Designing a minibinder against a SprT-like protein

How does a small protein hold on to a surface crowded with arginines? Their charged tips attract carboxylates, but their long stems, and the tyrosines and leucines among them, offer nonpolar surface, and any charge that enters an interface must give up some water. That is the problem posed by our target, a SprT-like domain-containing protein from Thioalkalivibrio. Every structure and every verdict on binding here comes from computation, not experiment.

The target sequence: MHHRLTATQEAAIREAAGQFYYRMAALPIPAIRFDLRGRSAGQWRLRDGIETLRFNPEAFLRDWDSHFPATIAHEVAHSLVYRRLAPARPRPHGPEWRSIMAQLGFAPEVTHRTPLSGRRSRVYLYQCGCRMHRLGPRRHYLVTRRGYRYSCSQCGTTLHYGNRMEWQPA

Our starting binder, 82 residues long: RRLPDYLELGPNVSEAQQREFLRQMKDMLDDMVRAEGLDDDDEDNAFLDYVGMGNADGALEVGLRIMRELDQDPDLRVEVPQ

All mutations are in the binder. Each mutant is built on, and ranked against, the best design so far, which we call the incumbent.

Mutant 1. In this model, asparagine in place of Asp49 appears to leave the binder far better at binding. The aspartate, on helix 3, pairs with target Arg47 and hydrogen-bonds to the backbone of target Leu46. Asparagine hydrogen-bonds to both, adds a bond to the backbone of target Trp44, and rests against that residue. An amide donates hydrogen bonds as well as accepting them, which probably suits this exposed strand. This mutant becomes the incumbent.

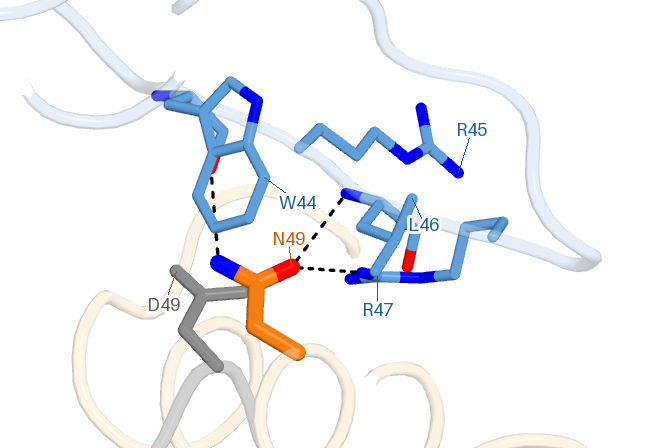
Asparagine (orange) in place of Asp49 (gray), with target Trp44, Arg45, Leu46 and Arg47 in blue. Dashes in these pictures mark polar contacts in a single prediction; only those that persist from model to model count as bonds in the text.

Mutant 2. The variant with lysine in place of Gly52 and tyrosine in place of Arg77, modelled with the target, is seemingly a much weaker binder. In the incumbent, Gly52 on helix 3 grazes target Leu46, and Arg77 pairs backbone to backbone with target Ser151. The mutant cannot be placed reliably, so we have no new contacts to interpret and cannot separate the mutations.

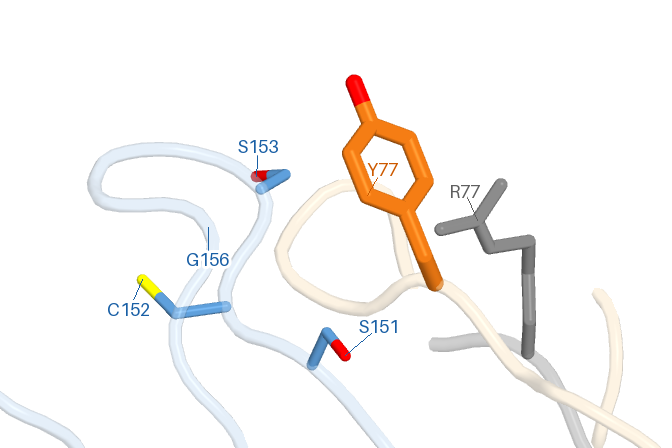
Tyrosine in place of Arg77, with target Ser151, Cys152 and Ser153.

Mutant 3. A note on glutamate in place of Asp39 and methionine in place of Asn45: together they weaken predicted affinity. The longer loop acid switches from target Arg54 to Arg45. Methionine, on helix 3, lies against target Gln43 and Arg45 but forfeits the asparagine's hydrogen bonds to target Trp44 and Arg47. Either change could be the costly one.

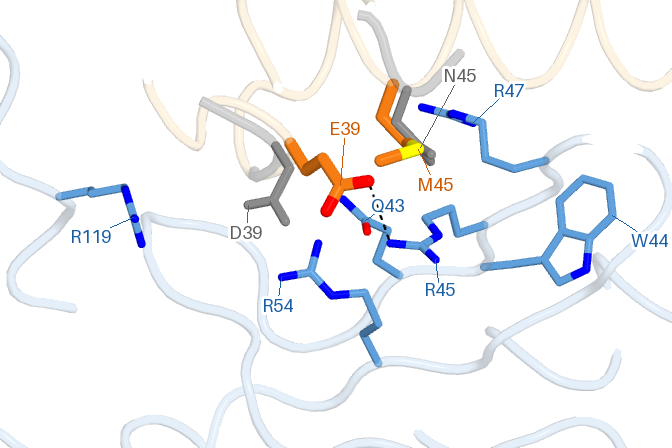
Glutamate in place of Asp39 and methionine in place of Asn45, with target Gln43, Trp44, Arg45, Arg47 and Arg54.

Mutant 4. Glutamate in place of Asp27 seems to leave predicted affinity intact. From helix 2, the aspartate hardly reaches target Tyr141 and Arg146, while glutamate, one carbon longer, forms a salt bridge with that arginine. Perhaps competition from water leaves the bridge worth little. The incumbent stays.

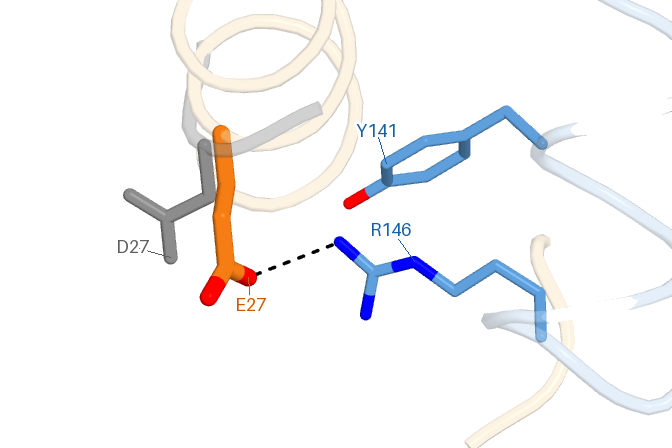
Glutamate in place of Asp27, with target Tyr141 and Arg146.

Mutant 5. In this model, glutamate in place of Asp27 with isoleucine in place of Asp44 appears to improve binding. Glu27 now only skims target Arg146, and isoleucine on helix 3 gives up a salt bridge to target Arg138. Elsewhere, binder Met28 and Ala35 settle against target Arg146 and Tyr141, respectively. Since glutamate alone makes no clear difference, we can infer that isoleucine matters, alone or with it, though its own contacts don't explain why. Both mutations carry forward.

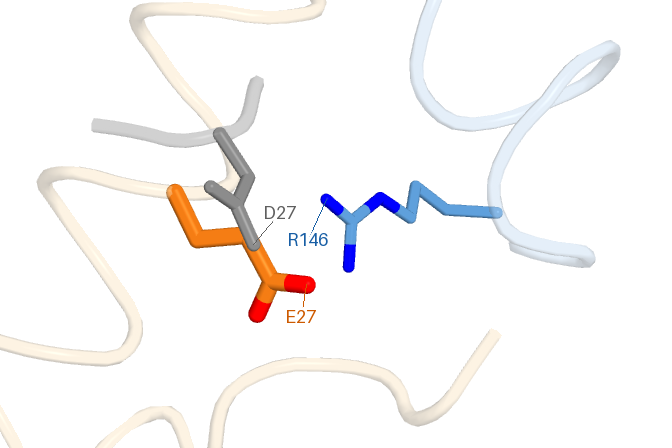
Glutamate in place of Asp27, with target Arg146.

Mutant 6. Modelled in the complex, the variant with aspartate in place of Leu3 is seemingly no different as a binder. Leucine on helix 1 leans on target Arg146 and Tyr148, whereas aspartate finds no lasting partner. That packing is apparently dispensable, and we keep the incumbent.

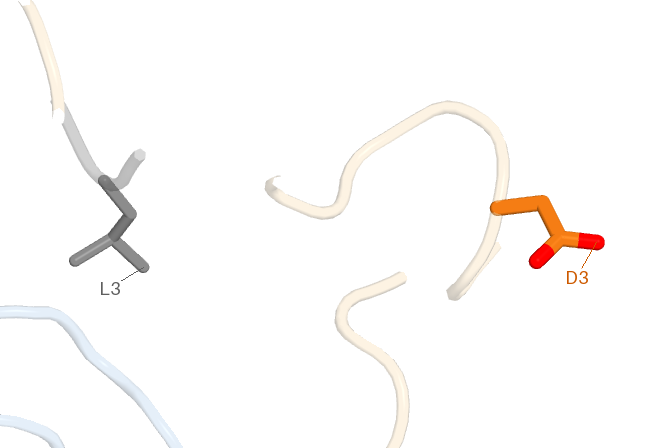
Aspartate in place of Leu3, with the old binder laid onto the new pose and no target residue near enough to draw.

Mutant 7. Now take leucine in place of Ile66 and aspartate in place of Arg77: the pair greatly weakens predicted affinity. Position 66, on helix 4, loses a faint touch on target Arg138. Asp77 preserves the backbone pairing with target Ser151 and even adds a hydrogen bond to target Ser153. These local contacts don't account for so large a drop.

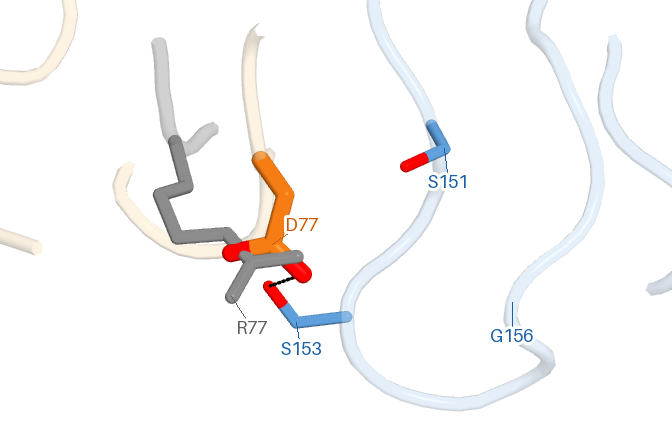
Aspartate in place of Arg77, with target Ser151, Ser153 and Gly156.

Mutant 8. Lysine in place of Leu3 with alanine in place of Arg77 seems to diminish computed affinity sharply. Alanine retains the backbone bond to target Ser151, but lysine abandons the leucine's contacts. The binder shifts, bringing its Tyr6 against target Tyr141, Leu142 and Arg146. A positive charge near that arginine may be unwelcome, although neither mutation is tested alone.

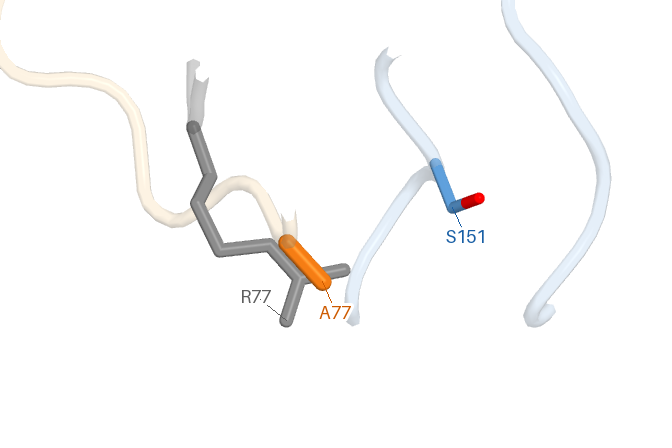
Alanine in place of Arg77, with target Ser151 and the old binder laid onto the new pose.

Mutant 9. In this model, glycine in place of Tyr6 and tryptophan in place of Asn49 appear to leave the binder far worse at binding. Tryptophan lies against target Trp44, Arg91 and Pro92, but the asparagine's hydrogen bonds vanish, a plausible cost given the first mutant. Position 6 has no stable target contact either way, yet glycine could loosen helix 1 and share the blame.

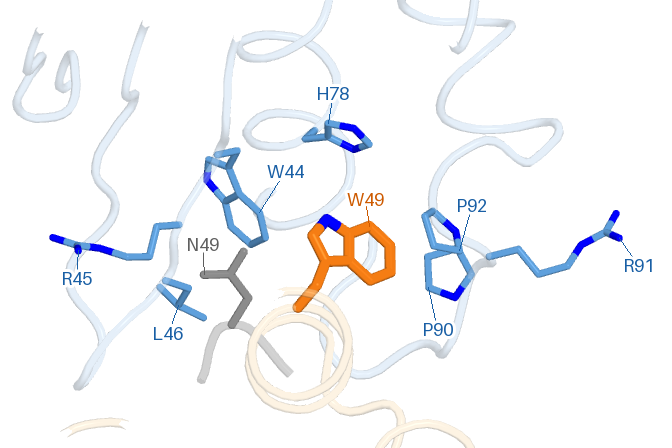
Tryptophan in place of Asn49, with target Trp44, Leu46, Arg91 and Pro92.

Mutant 10. The variant with tryptophan in place of Val78 is, as modelled, seemingly neither stronger nor weaker. Both side chains extend from the binder's strand onto target Tyr148 and Tyr150. There is room for the larger ring, but valine presumably supplies the useful packing already, and it stays.

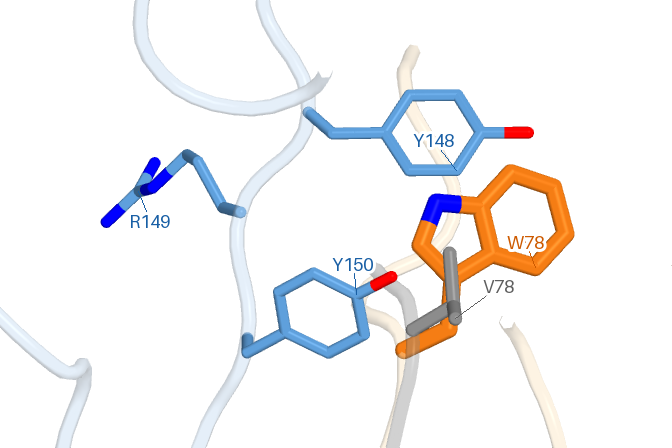
Tryptophan in place of Val78, with target Tyr148, Arg149 and Tyr150.

Mutant 11. As for glutamine in place of Met53, it leaves predicted affinity about as it is. Methionine on helix 3 nestles against target Trp44, Leu46 and Tyr82. Glutamine, similar in length but polar, keeps the aromatic contacts, so reach may matter more here than greasiness. The incumbent stands.

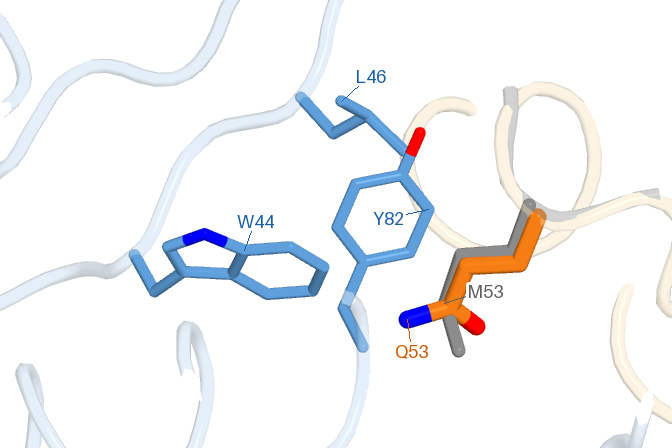
Glutamine in place of Met53, with target Trp44, Leu46 and Tyr82.

Mutant 12. Tryptophan in place of Asp31 with aspartate in place of Gly54 seems to enhance predicted affinity. On helix 2, Asp31 hydrogen-bonds to target Tyr141 and forms a salt bridge with target Arg145. Tryptophan drops those bonds and lies against both residues, which are natural partners for a broad aromatic ring. Asp54, in a loop, merely brushes target Arg89, as glycine does, while binder Gln24 gains a hydrogen bond to target Arg146. The ring is a tempting explanation, but the credit belongs to the pair, and both join the incumbent.

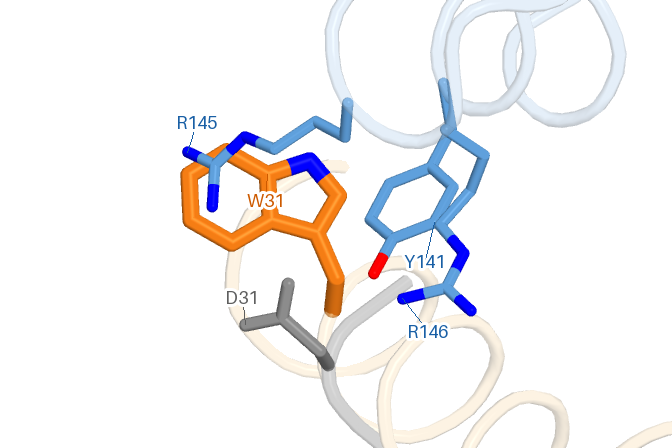
Tryptophan in place of Asp31, with target Tyr141, Arg145 and Arg146.

Mutant 13. In this model, phenylalanine in place of Leu38 and glutamate in place of Asn55 appear to make binding much worse. Both sit in loops. Leucine touches target Arg119 and Pro137, and phenylalanine keeps only the proline. Glutamate stays against target Arg89 and adds a bond to its backbone. Binder Met32 also loses target Tyr141, so the pair may disturb packing along helix 2.

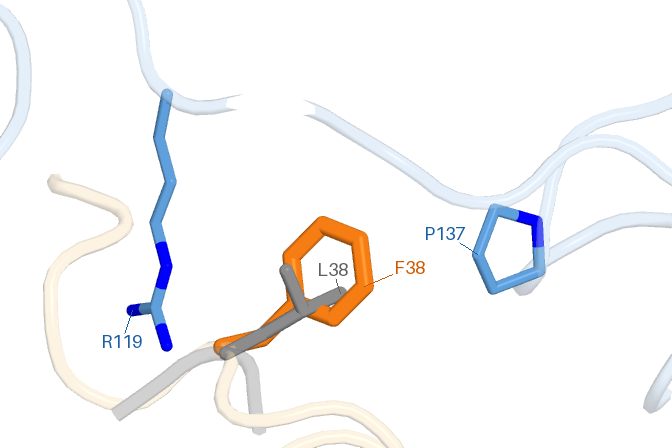
Phenylalanine in place of Leu38, with target Arg119 and Pro137.

Mutant 14. The variant with aspartate in place of Gln24 and glutamate in place of Leu38, modelled with the target, is seemingly a weaker binder. Asp24, on helix 2, turns a hydrogen bond with target Arg146 into a salt bridge. Glu38 loses target Pro137 and scarcely meets target Arg119. Leucine's fit may matter, though both of its replacements come with a second mutation.

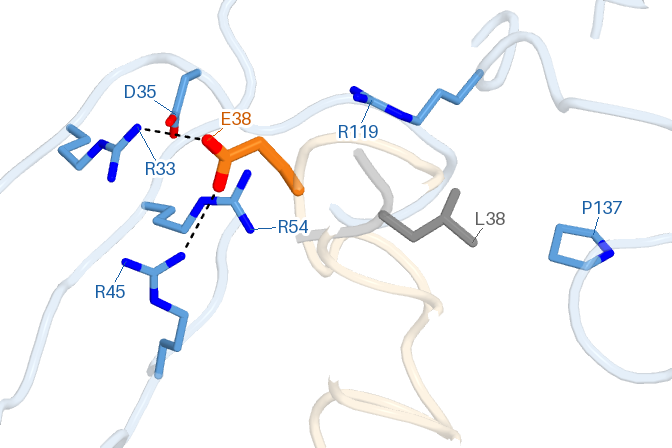
Glutamate in place of Leu38, with target Arg45, Arg54, Arg119 and Pro137.

Mutant 15. Glutamine in place of Arg77 seems to leave computed affinity intact, and the incumbent remains. The backbone bond to target Ser151 persists, so arginine's charge looks unnecessary. The earlier losses involving this position could reflect the accompanying mutations, or a preference for a long, flexible, polar side chain.

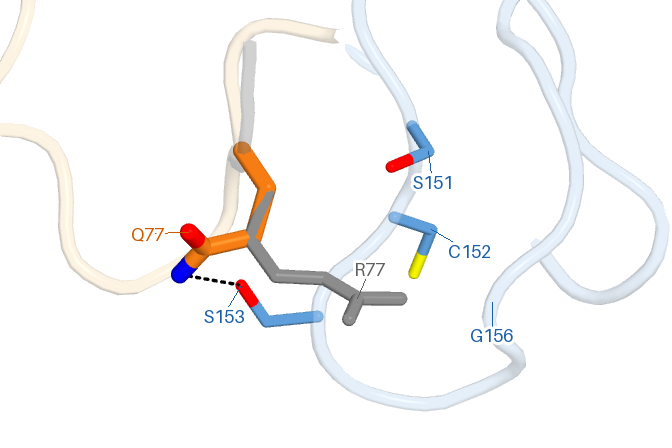
Glutamine in place of Arg77, with target Ser151, Cys152 and Ser153.

The best of the series is mutant 12, carrying Glu27, Trp31, Ile44, Asn49 and Asp54. Its interface is confidently modelled, and it is predicted to bind far better than the start.

Its sequence: RRLPDYLELGPNVSEAQQREFLRQMKEMLDWMVRAEGLDDDDEINAFLNYVGMDNADGALEVGLRIMRELDQDPDLRVEVPQ

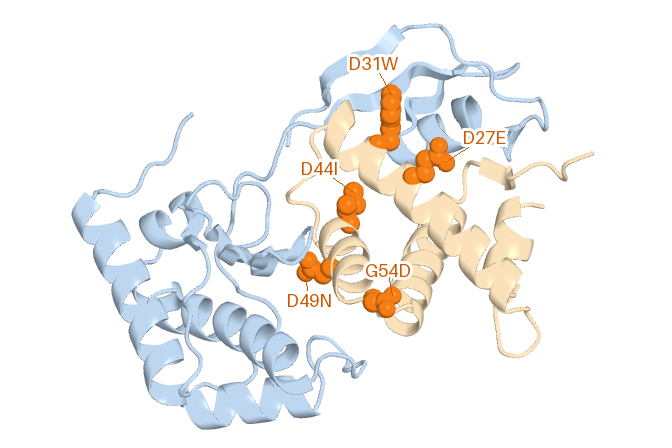
The whole final complex, target pale blue and binder pale orange, with side chains that differ from the start as orange spheres.

So what does this target want? Most clearly, the predictions favor an amide at binder position 49, hydrogen-bonding alongside Asn45 to the target strand from Trp44 to Arg47. Around target Pro137, Tyr141 and Leu142, they favor nonpolar and aromatic side chains: the binder's Met28, Trp31, Met32 and Leu38. Support for Trp31, Leu38 and also Ile44 comes from paired mutations, and the two methionines are untested.

At the binder's far end, the favored design pairs the backbones of positions 77 and 79 with target Ser151 and Arg149, while its Leu76 and Val78 supply hydrophobic packing. Acids such as binder Asp39, Asp75 and Glu79 meet target arginines, but an extra salt bridge is no guarantee of better predicted affinity. Positions 3, 53, 77 and 78 each tolerate one tested substitution. The predictions argue against combinations that trade the amides at 45 or 49 for hydrophobic bulk, replace Leu38, or put tyrosine, aspartate or alanine at 77, though in each case the partner mutation may share the cost.